Researcher: The surface this nanobody covers is a mostly helical, glutamate-rich face of a four helix bundle protein from Flavobacteriaceae.

The target is MIQKGFENLIAWQKARAVNKMTYELGQTSTSKRETVLEKQLRRTAVSISSNIAEGCGRRSKKEFIRFSDIAKGSCNELKSQLYLAVDVNHITQEEFEETFALTDEVSKAIFGLMKHLGKTK

The starting binder is EVQLVESGGGLVQPGGSLRLSCAASGFTSRFGIMSWVRQAPGKGLEWVSYILLRVDIKNYADSVKGRFTISRDNSKNTLYLQMNSLRAEDTASYYCARGAGPFSENAVWGQGTLVTVSS

Structure prediction before any mutation:
Amino acid sequence: MIQKGFENLIAWQKARAVNKMTYELGQTSTSKRETVLEKQLRRTAVSISSNIAEGCGRRSKKEFIRFSDIAKGSCNELKSQLYLAVDVNHITQEEFEETFALTDEVSKAIFGLMKHLGKTK
Amino acid sequence: EVQLVESGGGLVQPGGSLRLSCAASGFTSRFGIMSWVRQAPGKGLEWVSYILLRVDIKNYADSVKGRFTISRDNSKNTLYLQMNSLRAEDTASYYCARGAGPFSENAVWGQGTLVTVSS
């Protein structure tokens, strides 16, 4: 039986995948230390999933929508950071393309969640 | 370099099925996007499906959702498109692409395989 709560949200499930990807980016590089840019990518990715989960835990749909909107903003922040990462060859073109596409899917799933919440009051 | 060769197209009756294959070579990254794109006679390009290689997440255009399935076999470095319940409007040249969709400017394309759905 699937547990109720944020684990059932498609947006959260996809955001979880983004988190995992940010720890895999740049593995083909020779860097042995986590760079400032790697830390930023990971922090931003955690913000996405964390805000979805926090919003889900709030008692009002208004608060859930508010935290979901913050998570959507973090998706845009991550997309911006991915452009920088690929421009400076910190990640490969392939890494950039897949992570960006997955982040966009999360953003769309969050938007769908917000629309659903607005309809069901 | 990355090279893509499609196969499996042909003539099929409405309601029938086909499986397209895209053999990839020169492909070393475990990350990226692989796509199927089609072009009906006299029409522009229409995105059909993509797969995110690392996370194995798949998406479909609304026009094919529920009828088409994208998949891959990593041991053969091959992408597939299973097409069921084919309709006349599915008639098109089908292209396999790496990086197509939101990143079409970086895409590598195959030569295409023709699918004709006709009585």

Modeller: Every structure and outcome here is a computed prediction, untested by experiment. Numbering runs sequentially along each chain, without an antibody scheme. Mutated residues are always the binder's, and the residues they touch are the target's. Each round is compared with the reference, the best design so far, initially the starting binder.

Researcher: The first round combines G32D, L52G and N106D. In CDR1, G32 hydrogen bonds to E98 through its backbone. L52 in CDR2 rests against E98 and L102, and N106 in CDR3 grazes Q93 and E97. Tell me plainly whether these help or harm predicted binding.

Modeller: They harm it greatly, and no reliable pose emerges. Added acids may be repelled by this acidic face, and glycine removes the leucine's packing, but the effects can't be separated.

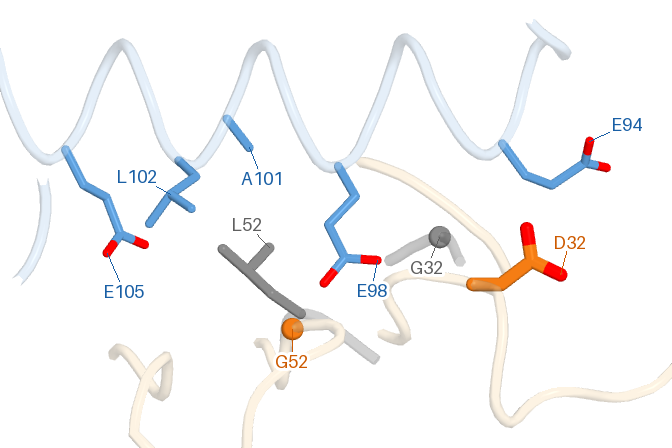
L52G and G32D on the earlier pose near target E98 and L102, with old side chains gray, new ones orange and target residues blue. Only one of the repeated predictions is pictured each time, with dashes for its possible hydrogen bonds; a bond that most other predictions lack is treated as absent in the text.

Researcher: Next come R30S, L53F, V55P and I57P. R30 forms a salt bridge with E24, and the backbones of L53 and V55 bond to E98. V55 also touches M21 and L102, while I57 brushes L102 and target E105. Does this variant enhance predicted binding?

Modeller: No, it reduces it sharply, leaving the pose uncertain. Proline has no backbone NH to donate and restricts the chain, so the prolines may disrupt CDR2's hold on E98.

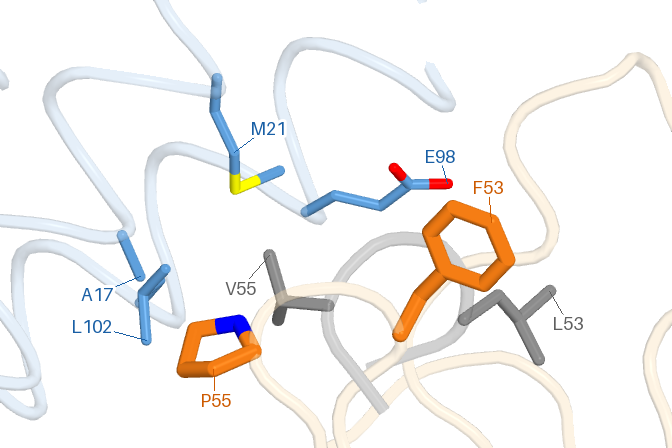
V55P and L53F near target M21, E98 and L102.

Researcher: F103 in CDR3 lies against F96, E97 and F100. What's F103Y likely to do to binding?

Modeller: Likely nothing much, so the reference stays. The tyrosine touches F100, A101 and D104, and hydrogen bonds to D104 and K108. Those gains may just offset the lost contact with F96 and E97.

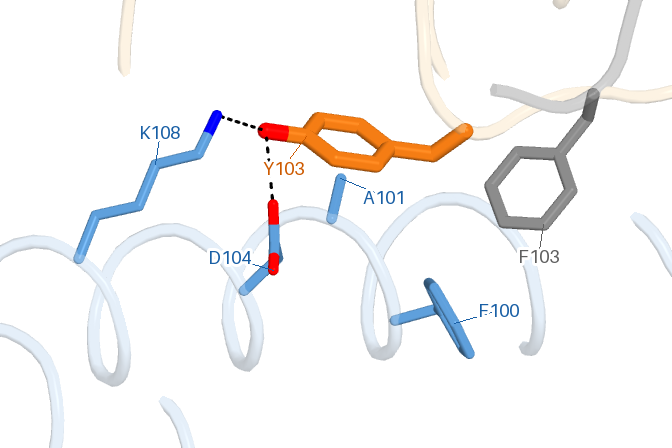
F103Y near target F100, D104 and K108, with the old binder laid onto the new pose.

Researcher: Take G32Y alone, at the glycine whose backbone bonds to E98. Is complex formation favoured or disfavoured?

Modeller: Strongly disfavoured in the prediction, with no dependable pose. A backbone this close to the target probably leaves no room for a ring.

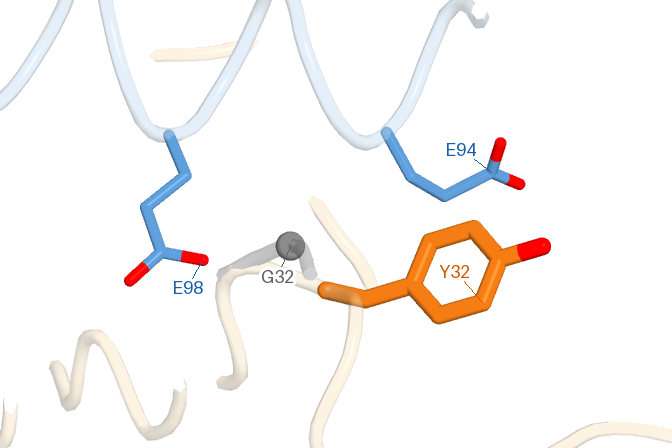
G32Y on the earlier pose, near target E94 and E98.

Researcher: Now I33E, R98G and G99L. I33 contacts E97, R98 makes a salt bridge with E94, and G99 skims E97. Is this variant a poorer binder than the reference?

Modeller: Yes, it is predicted to be far poorer, and can't be placed reliably. Adding an acid beside E97 while removing a positive partner for E94 plausibly worsens the charge match.

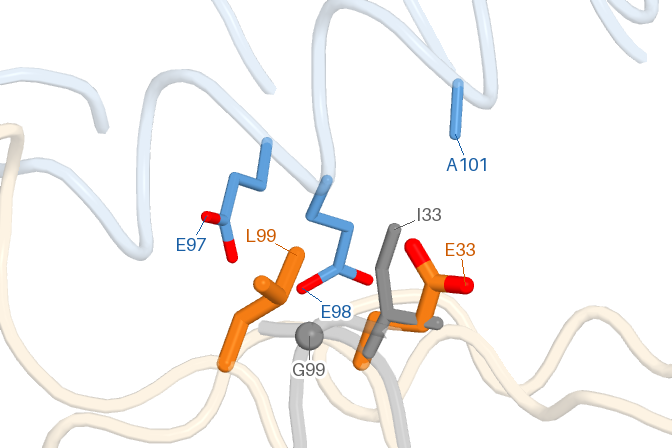
I33E and G99L on the earlier pose, near target E97 and E98.

Researcher: F31 in CDR1 nestles among M21, E24, E94 and E95. Is F31Y something I'd regret ordering, binding-wise?

Modeller: Probably; predicted binding gets much worse, and no convincing pose remains. Only a hydroxyl is added, so I infer that this niche suits a ring with a nonpolar tip.

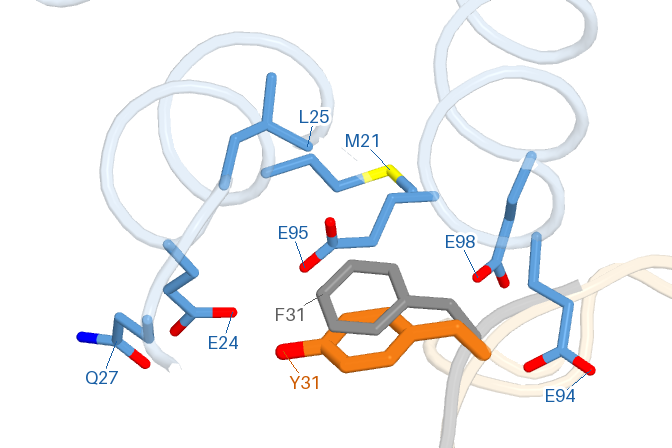
F31Y near target M21, E24, E94 and E95.

Researcher: Suppose F31Y comes with L52F and R98Y, also changing the leucine against E98 and L102 and the arginine paired with E94. Plainly, does that help or harm?

Modeller: It harms predicted binding severely. F52 spreads over M21, E98, A101, L102 and target E105, but Y31 keeps only E95, and Y98 hardly reaches E94. Binder V55 also loses its backbone bond to E98. Wider contact at one position apparently can't make up for the rest.

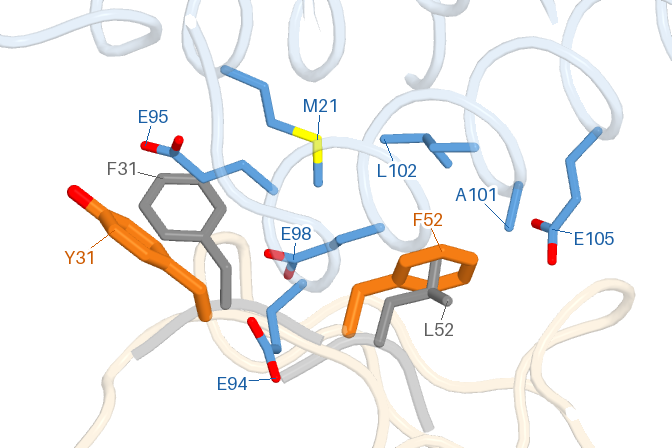
F31Y and L52F near target M21, E95, E98 and L102.

Researcher: V55 touches M21 and L102 and bonds to E98 through its backbone. Does V55A enhance binding?

Modeller: Yes, it enhances predicted binding and becomes the reference. Alanine keeps the backbone bond while giving up the contacts with M21 and L102. Perhaps a small, unbranched side chain lets CDR2 settle more comfortably, though the contacts alone don't explain the gain.

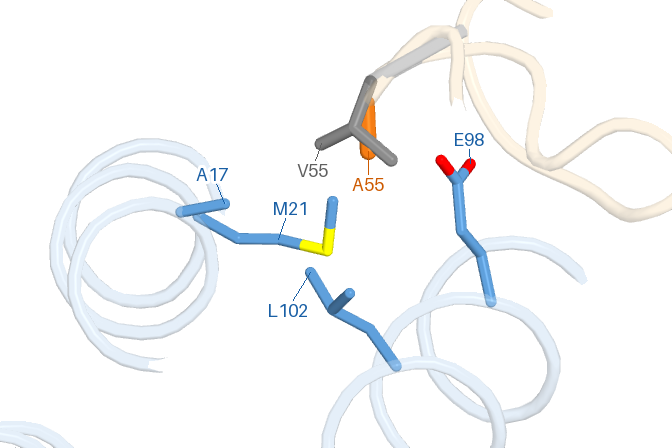
V55A near target M21, E98 and L102.

Researcher: Consider F31H, G32Y, L52N and L53N. F31 now touches L25 as well as its earlier partners, L52 meets E98 and L102, and the backbones of G32 and L53 bond to E98. What are these likely to do to binding?

Modeller: Likely diminish it greatly; the pose is unresolved. G32Y was damaging alone and could be sufficient, so we learn little about the polar replacements.

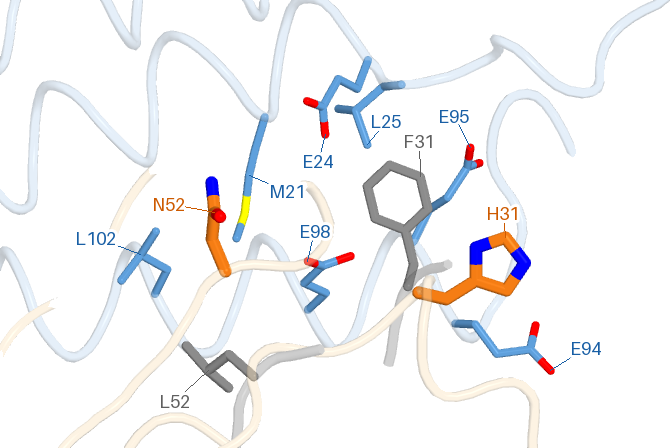
F31H and L52N near target M21, E98 and L102.

Researcher: Then R30S, K58T, F103Y and E105K. R30 pairs with E24, and F103 lies against F96, E97 and F100. Neither K58 nor the binder's E105 has a steady contact. Is complex formation favoured or disfavoured?

Modeller: Favoured, by prediction, and all four are carried forward. S30 gives up the salt bridge and just grazes E98, while Y103 keeps F100 and T58 stays clear. K105 touches Q93 and makes a backbone hydrogen bond to E97, which binder S104 now bonds to as well. Swapping an acid for a base should suit this face, but no single mutation can be credited.

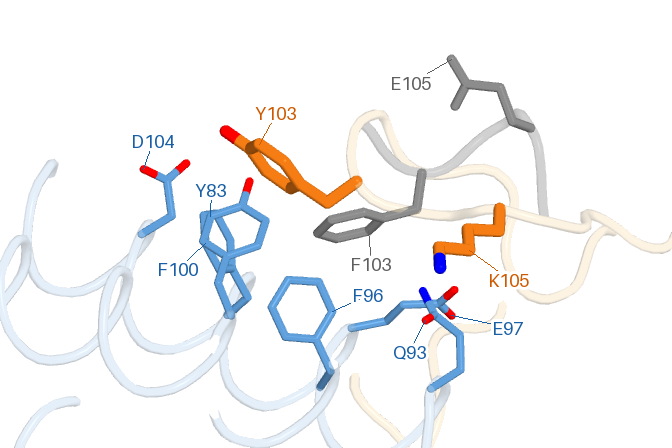
F103Y and binder E105K near target Q93, E97 and F100.

Researcher: How about I33R, L52R, I57Y and R98N? I33 contacts E97 and E98, L52 contacts E98 and L102, I57 brushes A17, L102 and target E105, and R98 pairs with E94. Is this a poorer binder than the reference?

Modeller: Yes, much poorer in the prediction, with no trustworthy pose. Positive charge isn't automatically useful: long arginines may fit badly where compact hydrophobic residues sat, and the E94 partner is removed too.

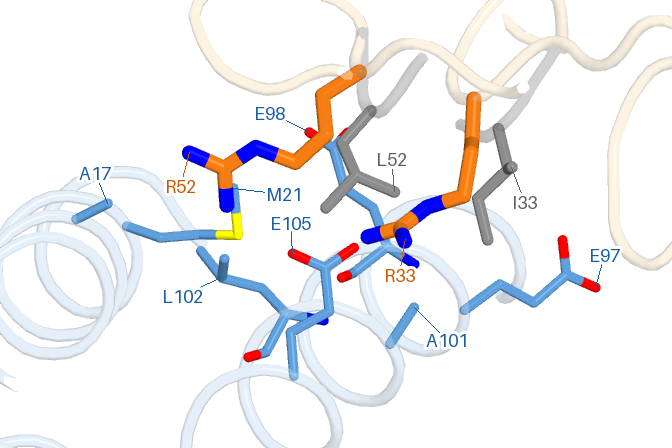
I33R and L52R on the earlier pose, near target E97, E98 and L102.

Researcher: S29K, F31M and G32S all fall in CDR1. S29 skims E94, F31 fills its niche by M21 and L25, and G32 bonds to E98. Would I regret ordering them?

Modeller: Probably; expected binding drops steeply and the binder has no settled placement. Losing the rigid ring or crowding the glycine's position could each be responsible.

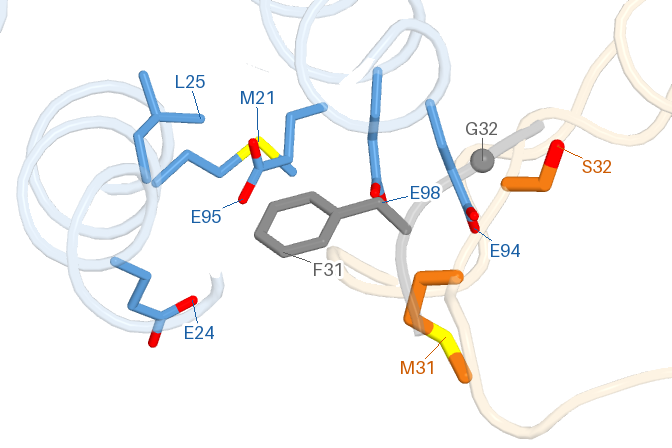
F31M and G32S near target M21, L25 and E98.

Researcher: Next are S29D, L52I and L53Y. S29 lightly touches E94, L52 rests on E98 and L102, and L53's backbone bonds to E98. Tell me plainly whether they help or harm.

Modeller: They harm predicted binding badly, and no pose is credible. Aspartate may repel E94, and the other changes may reshape CDR2 around E98.

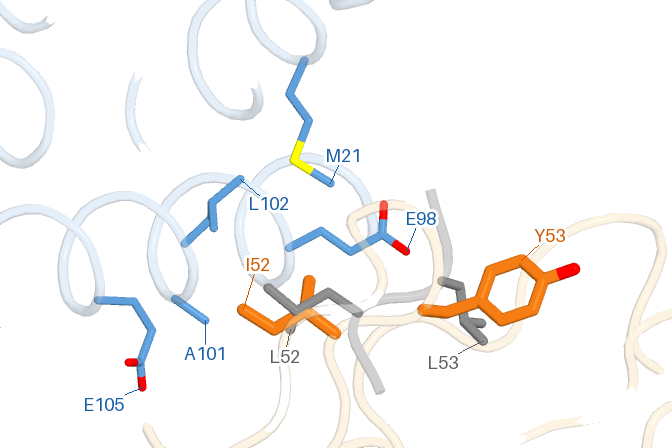
L52I and L53Y near target M21, E98 and L102.

Researcher: A100 in CDR3 has no steady target contact. Does A100H enhance binding?

Modeller: No, predicted binding is essentially unaltered, and the reference stays. The histidine finds no partner either, which probably explains the tolerance, although binder S104 loses some packing against E97.

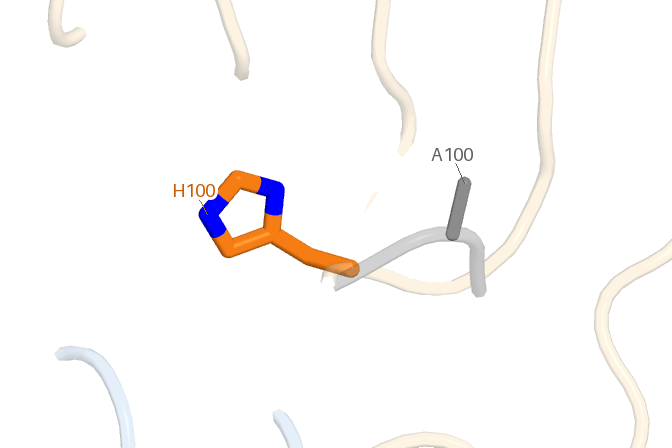
A100H, with no target residue close enough to draw.

Researcher: What's G32S alone likely to do, given that glycine's backbone bond to E98?

Modeller: Likely diminish binding a great deal. The backbone bond survives, and binder S29 and F31 gain contact with E94 and E98 respectively, but binder S104 loses its hydrogen bond to E97. Together with G32Y, this suggests that even a small side chain disturbs the fit, or that the loop needs glycine's backbone freedom.

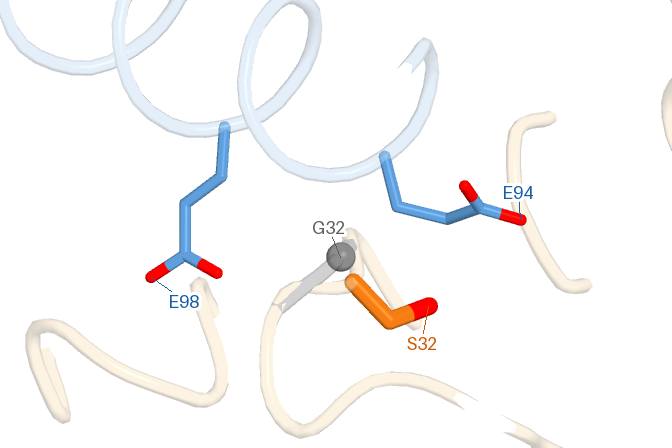
G32S near target E94 and E98.

Researcher: F31 spans M21, E24, L25, E94 and E95. Is complex formation favoured or disfavoured by F31I?

Modeller: Heavily disfavoured, as modelled. Isoleucine reaches only E94 and E95, and binder R98 loses its salt bridge to E94, despite some new contacts elsewhere. Hydrophobicity alone seems insufficient; phenylalanine's flat shape and reach probably matter.

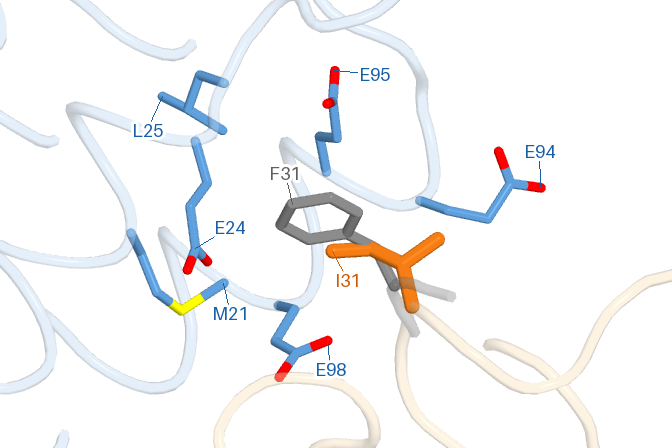
F31I near target M21, L25, E94 and E95.

Researcher: Now F31W, I33R and Y103D, replacing that same ring, the isoleucine against E97 and E98, and the tyrosine against F100. Is this variant a poorer binder than the reference?

Modeller: Yes, it is predicted to be poorer. Tryptophan keeps the ring's partners and adds E98, but R33 only grazes A101, and D103 leaves F100 for faint contact with Y83 and Q93. Those losses may explain the decline, so tryptophan's own effect remains unknown.

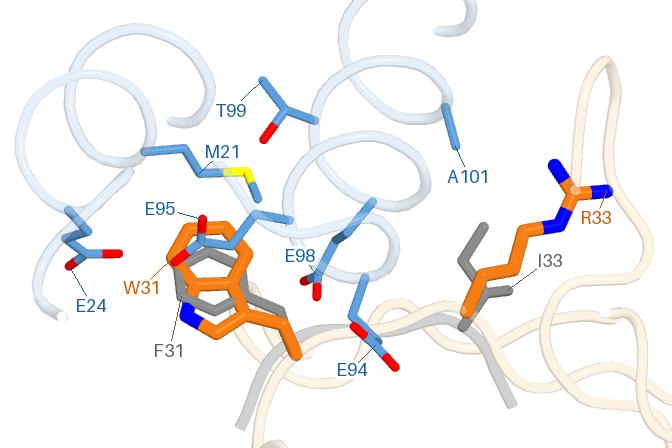
F31W and I33R near target M21, E94, E98 and A101.

Researcher: A100H, G101P and A107I all alter CDR3 residues without steady target contacts. Is that something I'd regret ordering?

Modeller: No, it improves predicted binding, and all three join the reference. None touches the target steadily, yet binder Y103 gains packing and a hydrogen bond with D104, and binder S29 settles against E94, while binder S104 loses some packing with E97. Proline may stiffen the loop in a useful shape. A100H alone was neutral, which points to the other two or the combination.

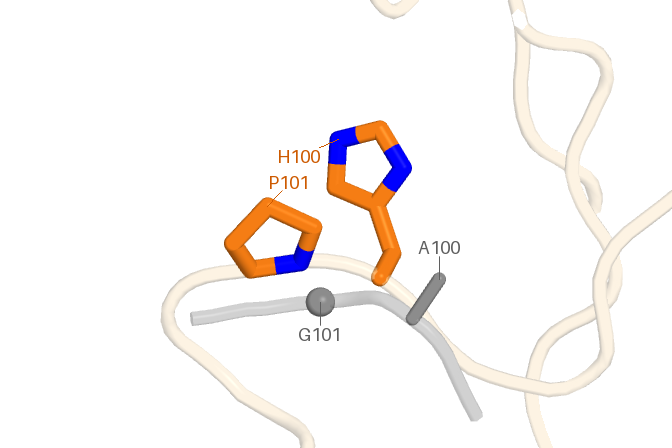
A100H and G101P, with no target residue close enough to draw.

Researcher: Take L52I, A55T and S104R. L52 lies against E98 and L102, A55's backbone bonds to E98, and S104 hydrogen bonds to E97. Plainly, do they help or harm?

Modeller: They harm predicted binding greatly. I52 keeps the leucine's partners and R104 forms salt bridges with E94 and E97, but T55 loses the E98 bond and only brushes M21. Binder F31 also slips from M21 and E24. Threonine branches like valine, so crowding may contribute, though it isn't tested alone.

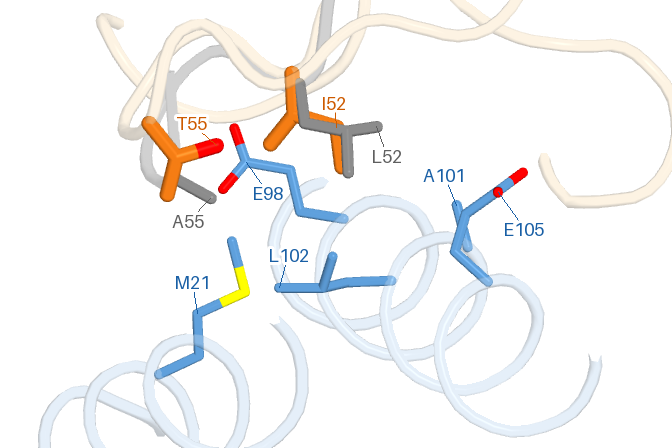
L52I and A55T near target M21, E98 and L102.

Researcher: Which design comes out best, and what does this target want?

Modeller: The best carries R30S, V55A, K58T, A100H, G101P, F103Y, E105K and A107I. It is predicted to bind far better than the start, with a confidently modelled interface.

Its sequence is EVQLVESGGGLVQPGGSLRLSCAASGFTSSFGIMSWVRQAPGKGLEWVSYILLRADITNYADSVKGRFTISRDNSKNTLYLQMNSLRAEDTASYYCARGHPPYSKNIVWGQGTLVTVSS

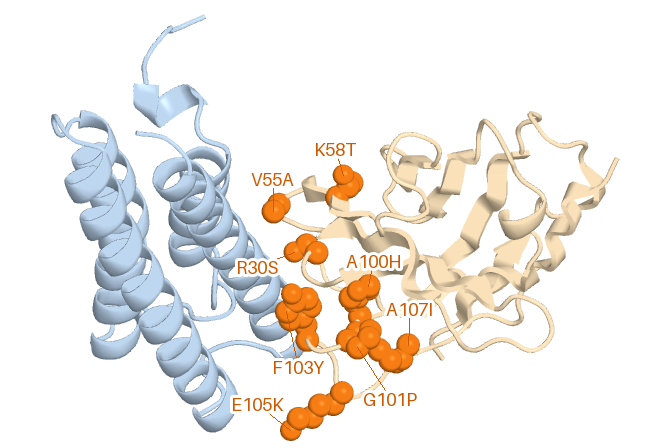
The final complex, with target pale blue, binder pale orange and side chains that differ from the start as orange spheres.

Modeller: The predictions favour a binder that holds target E98 through backbone hydrogen bonds from G32, L53, R54 and A55, with glycine at 32 and a small side chain at 55. They favour phenylalanine at binder position 31, reaching M21 and L25, and an aromatic at 103 against target F100. The best design also keeps hydrophobic I33 against E97 and E98, and L52 against E98 and L102. Around these, binder R54 pairs with E24, Y50 bonds to target E105, Y103 to D104 and S104 to E97.

They argue against serine or tyrosine at 32 and tyrosine or isoleucine at 31. Less certainly, since these came in combinations, avoid acids facing the glutamates, prolines in CDR2, and arginines in place of the hydrophobic contacts. On this acidic face, new salt bridges appear to be worth less than preserving the close fit of CDR1 and CDR2.